Q: How does the starting design, a 91-residue minibinder, sit on its target, Cys-tRNA(Pro)/Cys-tRNA(Cys) deacylase from Bacillales?

Target: MMKTNAMRLLEQHQVEYQILTFTYDETDLEAAQAAKEVGLPPSRVFKTLVLNGDKTGIVLASLPADCDLNLKALARASGNKKVELLPVKEIPKVTGYVREGVSPVGMKKNYPFYIDHRVTKEEKVAVSGGKRGVLMMLGSRDLIKITNAVLADLCHTDRTRS

Starting design: MTDLQKFEKFKQMLKDAYEEFQEFVEIGIKDDGVESKEDLKEIFDHQLQNVKDLLDEAKAEIKDQGRIEELRKQYEKIRAAILKKYREMAQ

A: It binds, in the predictions, through two helices. On helix 1, Glu20 pairs with target Arg8, while Phe24 covers a largely nonpolar patch around target Pro92 and Val98. Helix 2 sets Ile43 against the same proline and offers acidic side chains to target Lys93 and Lys108. All structures and binding effects here are computed, and none is an experimental measurement.

Q: What happens with Gly28 to Leu together with His46 to Tyr?

A: The pair is expected to help and becomes the running best, the base for further substitutions. On helix 1, Leu28 rests against target Pro92, which glycine only grazes. On helix 2, Tyr46 keeps histidine's contact with target Lys108, adds Gly96 and hydrogen bonds to the Gly106 backbone. Either substitution could be responsible.

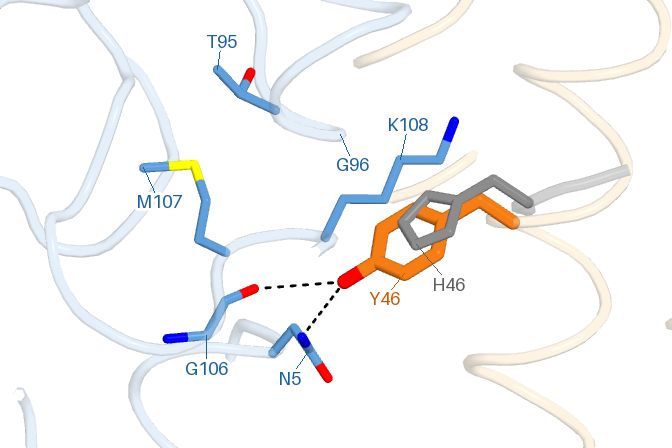
His46 to Tyr near target Gly96, Gly106 and Lys108, with the old side chain gray, the new one orange and target residues blue. The close-ups each come from a single predicted structure, whose polar contacts are dashed; only those that persist from model to model count as bonds in the text.

Q: And Gly33 to Leu, in the binder's loop?

A: This is also expected to help, and it is carried forward. Glycine hardly reaches target Lys89, whereas leucine lies against Lys89, Pro92 and Val98. Covering more of that nonpolar surface probably accounts for the gain.

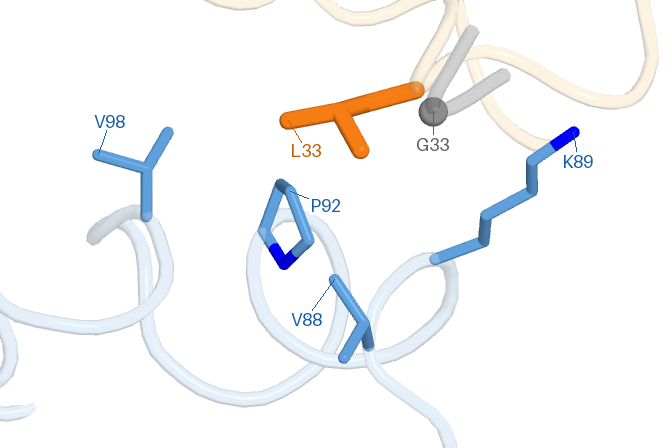
Gly33 to Leu beside target Lys89, Pro92 and Val98.

Q: What about Ile43 to Asp on helix 2?

A: It is expected to hurt badly, so isoleucine stays. Ile43 sits against target Pro92 and Lys93, but the aspartate design cannot be placed reliably on the target. A likely reason is the cost of stripping water from a charged group where a hydrocarbon fits.

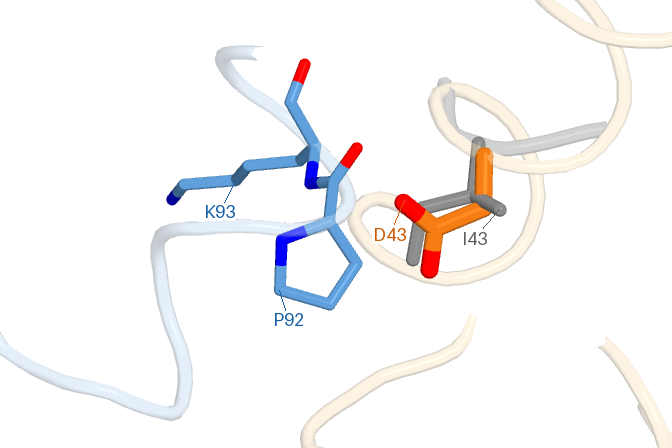
Ile43 to Asp, overlaid on the earlier design's pose, with target Pro92 and Lys93.

Q: Farther along that helix, how does Glu57 to Arg fare?

A: It is expected to help a great deal and joins the running best. Glutamate hydrogen bonds to target Gln12, while arginine lays its long side chain against that residue. The substitution also reverses a charge, but the modest change in contacts does not explain so large a gain.

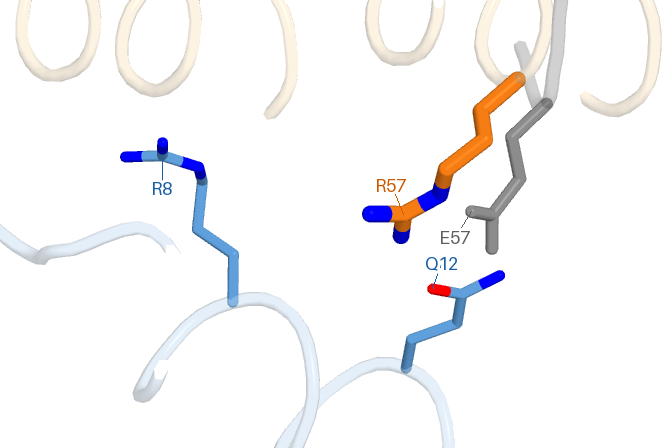
Glu57 to Arg with target Arg8 and Gln12.

Q: What does Tyr46 to Phe do?

A: Little change is expected, and the running best keeps tyrosine. Both rings contact target Gly96 and Lys108. Removing the hydroxyl removes the hydrogen bond to the Gly106 backbone, which suggests that this bond adds little.

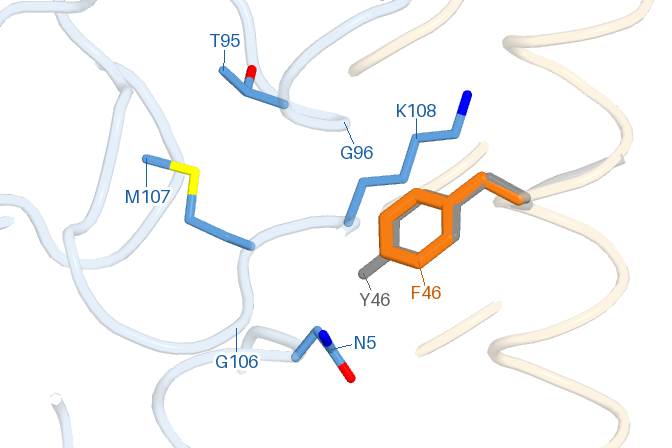
Tyr46 to Phe near target Gly96, Gly106 and Lys108.

Q: Suppose the loop takes both Asp32 to Ile and Leu33 to Phe?

A: That is expected to hurt severely, and neither is kept. In the running best, Asp32 makes a salt bridge and a backbone hydrogen bond with target Lys89, and Leu33 touches Lys89 and Pro92. The new design has no dependable pose, so lost charge pairing and a poorly fitting ring are only possible explanations.

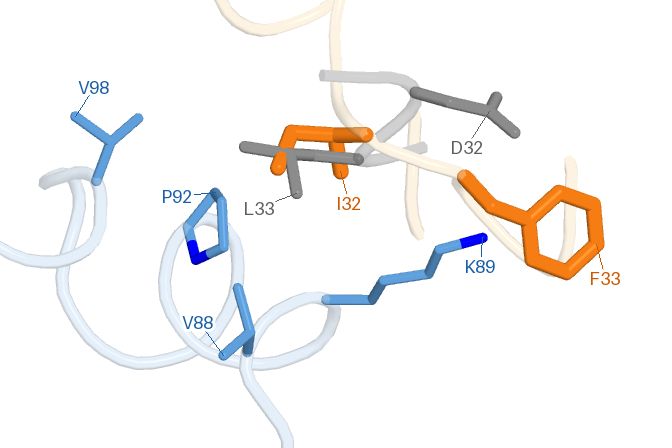
Asp32 to Ile and Leu33 to Phe, overlaid on the earlier design's pose, with target Lys89, Pro92 and Val98.

Q: What if Met13 to Tyr, on helix 1, accompanies Tyr46 to Phe?

A: Together they are expected to help, and both enter the running best. Tyr13 keeps methionine's contact with target Arg8 and adds a hydrogen bond to Glu11. Phe46 again holds target Gly96 and Lys108 without the backbone bond. Since that substitution alone is neutral, Tyr13 probably supplies the gain.

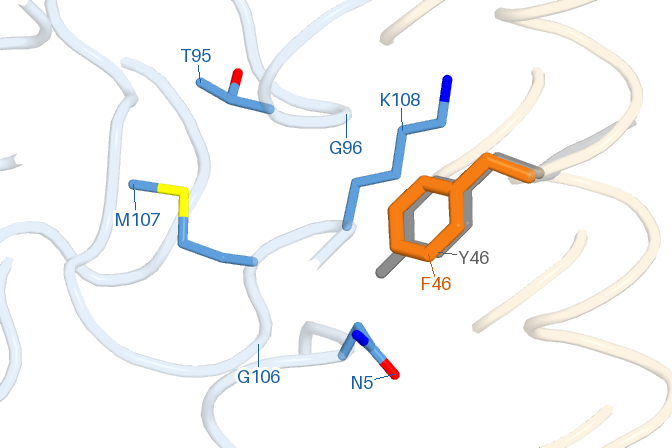
Tyr46 to Phe beside target Gly96, Gly106 and Lys108.

Q: And Tyr13 to Trp?

A: The design is expected to do about as well, so Tyr13 remains. Tryptophan leans on target Arg8 and Glu11, replacing the hydrogen bond with packing. An aromatic face here may matter more than that particular bond.

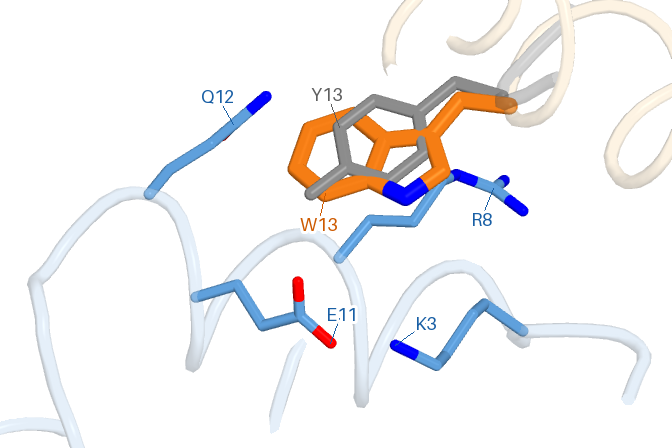
Tyr13 to Trp with target Arg8 and Glu11.

Q: Back in the loop, how does Leu33 to Met compare?

A: No real difference is expected, and leucine is retained. Methionine keeps target Pro92 but trades Lys89 and Val98 for Val88. A flexible nonpolar chain of similar size seems to serve equally well.

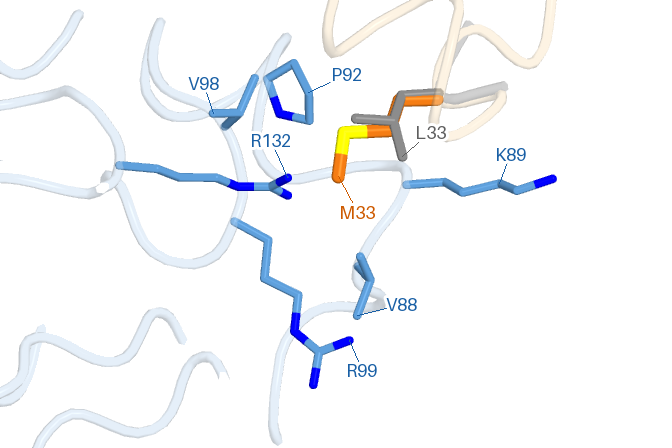
Leu33 to Met among target Val88, Lys89, Pro92 and Val98.

Q: What comes of Phe24 to Leu on helix 1?

A: It is expected to be roughly neutral, and Phe24 stays. The ring spans target Pro92, Gly96, Tyr97 and Val98, while leucine only brushes Gly96 and Val98. Binder Leu33 also loses touch with target Val98. The contacts do not explain why losing so much packing costs so little.

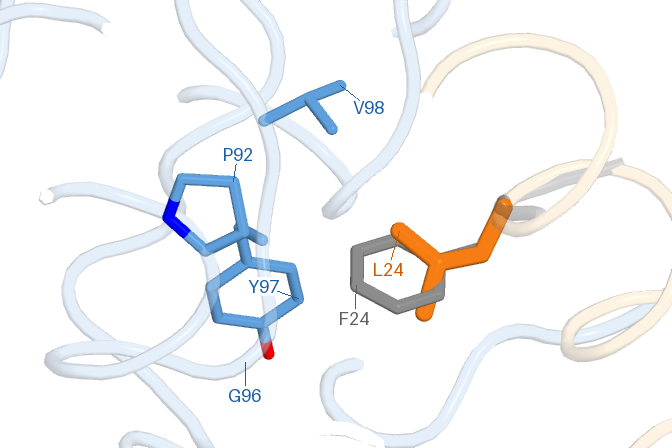
Phe24 to Leu over target Pro92, Gly96, Tyr97 and Val98.

Q: How about Ile27 to Glu on helix 1, with Asp39 to Trp on helix 2?

A: This combination is expected to hurt and is set aside. Like isoleucine, Glu27 touches target Val98, but it meets Arg132 through a salt bridge in place of packing. Trp39 lies on target Pro92 and Lys93, giving up aspartate's salt bridge to that lysine. Binder Asp32 also loses its bonds to target Lys89. Neither substitution can be singled out.

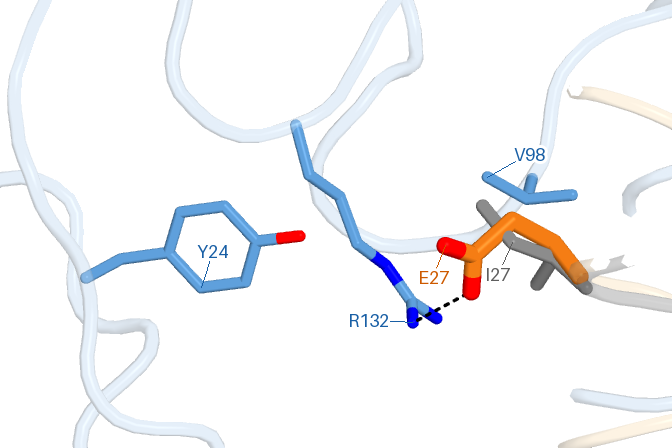
Ile27 to Glu near target Val98 and Arg132.

Q: What is the effect of Glu20 to Leu on helix 1?

A: It is expected to hurt, so glutamate stays. Leucine still contacts target Met2 and Thr4 and adds Lys131, but it cannot reproduce glutamate's salt bridge to Arg8 or hydrogen bond to the Asn5 backbone. Those polar links appear to be worth more than the added packing.

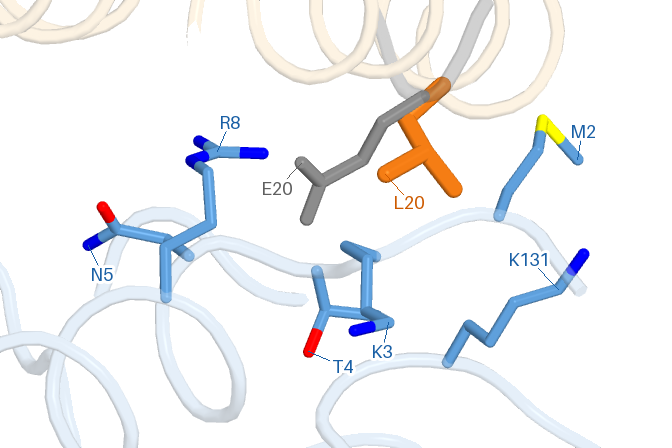
Glu20 to Leu with target Met2, Thr4, Asn5, Arg8 and Lys131.

Q: And Glu20 to Tyr combined with Asp39 to Tyr?

A: These too are expected to hurt, leaving the running best unchanged. Tyr20 keeps target Met2 and hydrogen bonds to the Gly130 backbone, but lets go of Thr4, Asn5 and Arg8. Tyr39 touches target Lys89 and Lys93 and bonds to the Lys89 backbone, without the Lys93 salt bridge. Removing two acids from beside positive residues is a plausible cause, though their shares are unknown.

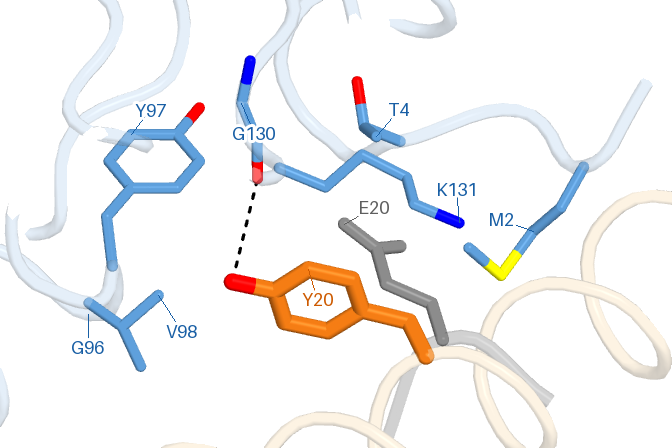
Glu20 to Tyr near target Met2, Thr4 and Gly130.

Q: What happens with Leu33 to Tyr plus Arg57 to Glu?

A: The pair is expected to hurt and is not adopted. Tyr33 keeps leucine's contacts, adding target Val88 and a hydrogen bond to the Arg99 backbone. Glu57 returns to hydrogen bonding with target Gln12 in place of arginine's packing. Undoing the earlier gain at position 57 probably contributes, which leaves tyrosine's own effect unclear.

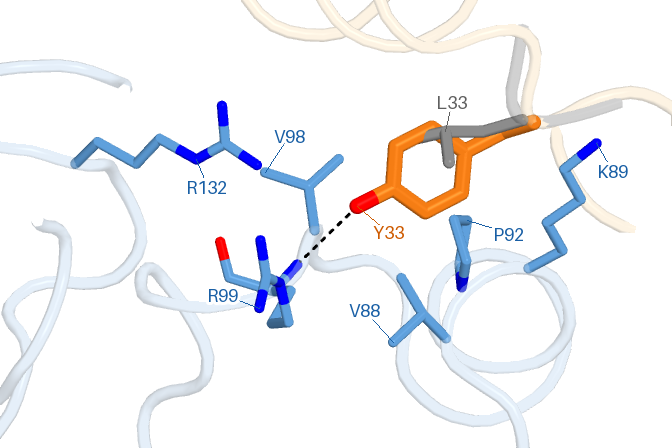
Leu33 to Tyr among target Val88, Lys89, Pro92, Val98 and Arg99.

Q: How does Phe46 to Gly turn out?

A: It is expected to make little difference, and Phe46 is kept. Glycine loses the ring's packing against target Gly96 and scarcely meets Lys108. Meanwhile, binder Glu42 gains contacts with target Lys93 and Lys108, and binder Arg57 hydrogen bonds to target Gln12, which may compensate.

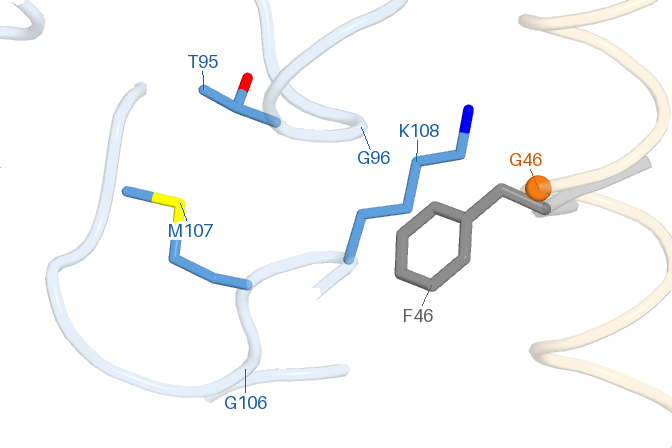
Phe46 to Gly beside target Gly96 and Lys108.

Q: What about Ala17 to Gln and Lys30 to Tyr, both on helix 1?

A: They are expected to hurt, so both are dropped. Gln17 presses against target Arg8 and hydrogen bonds to it, where alanine makes only glancing contact. Tyr30 loses lysine's salt bridge with target Glu26 and finds no lasting partner. Either could be the cause, and an added hydrogen bond evidently does not guarantee a better design.

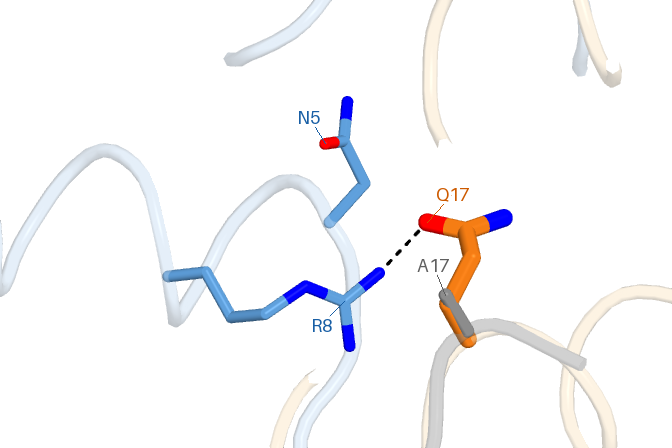
Ala17 to Gln with target Asn5 and Arg8.

Q: And Ile43 to Glu?

A: This is expected to hurt greatly, and Ile43 stays. Glutamate forms a salt bridge with target Lys108 but abandons the packing on Pro92 and Lys93, while binder Glu42 loses its own bridge to Lys108. As with aspartate, an acid seems a poor replacement at this nonpolar contact.

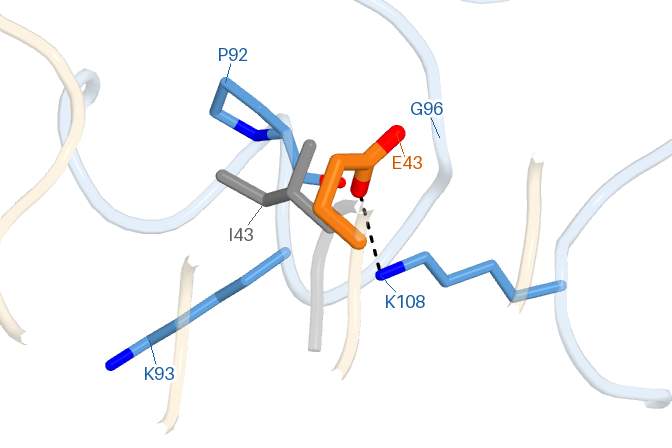
Ile43 to Glu near target Pro92, Lys93 and Lys108.

Q: What do Lys30 to Glu and Phe46 to Ile do together?

A: The expected result is about even, so the running best stands. Glu30 turns a salt bridge with target Glu26 into a meeting of like charges. Ile46 keeps target Gly96 and shifts from Lys108 to Lys93, while binder Gln47 and Asn50 gain hydrogen bonds to the target's Gly96 backbone and Lys108, respectively. The effects may cancel, or both may be small.

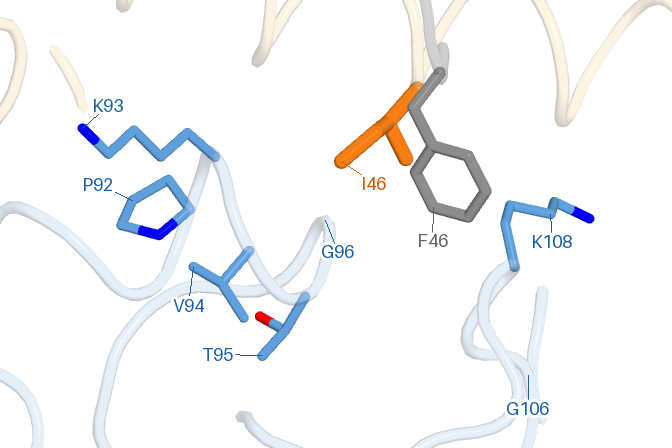
Phe46 to Ile beside target Lys93, Gly96 and Lys108.

Q: Which design is best overall?

A: It is the one carrying Met13 to Tyr, Gly28 to Leu, Gly33 to Leu, His46 to Phe and Glu57 to Arg. It is predicted to bind far better than the start, with a confidently modelled interface.

Its sequence: MTDLQKFEKFKQYLKDAYEEFQEFVEILIKDDLVESKEDLKEIFDFQLQNVKDLLDRAKAEIKDQGRIEELRKQYEKIRAAILKKYREMAQ

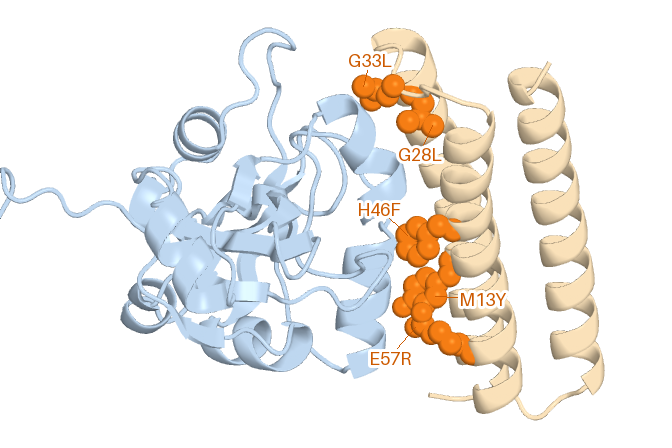
The whole final complex, with the target pale blue, the binder pale orange and side chains that differ from the start as orange spheres.

Q: So what does this target want from a binder?

A: The predictions favor nonpolar cover around target Pro92, most clearly from binder Ile43 and a leucine or methionine at position 33. Leu28 joins them, though its benefit is never isolated. Along the target helix bearing Arg8 and Gln12, they favor binder Glu20, an aromatic residue at 13 and, strongly, arginine over glutamate at 57. Binder positions 24 and 46 tolerate smaller side chains despite their contacts.

They argue most firmly against an acid at binder position 43, and also against trading Glu20's polar links for packing. Designs replacing Asp32 or Asp39 fare worse too, although always alongside another substitution, so keeping those acids facing the target's lysines is the cautious choice.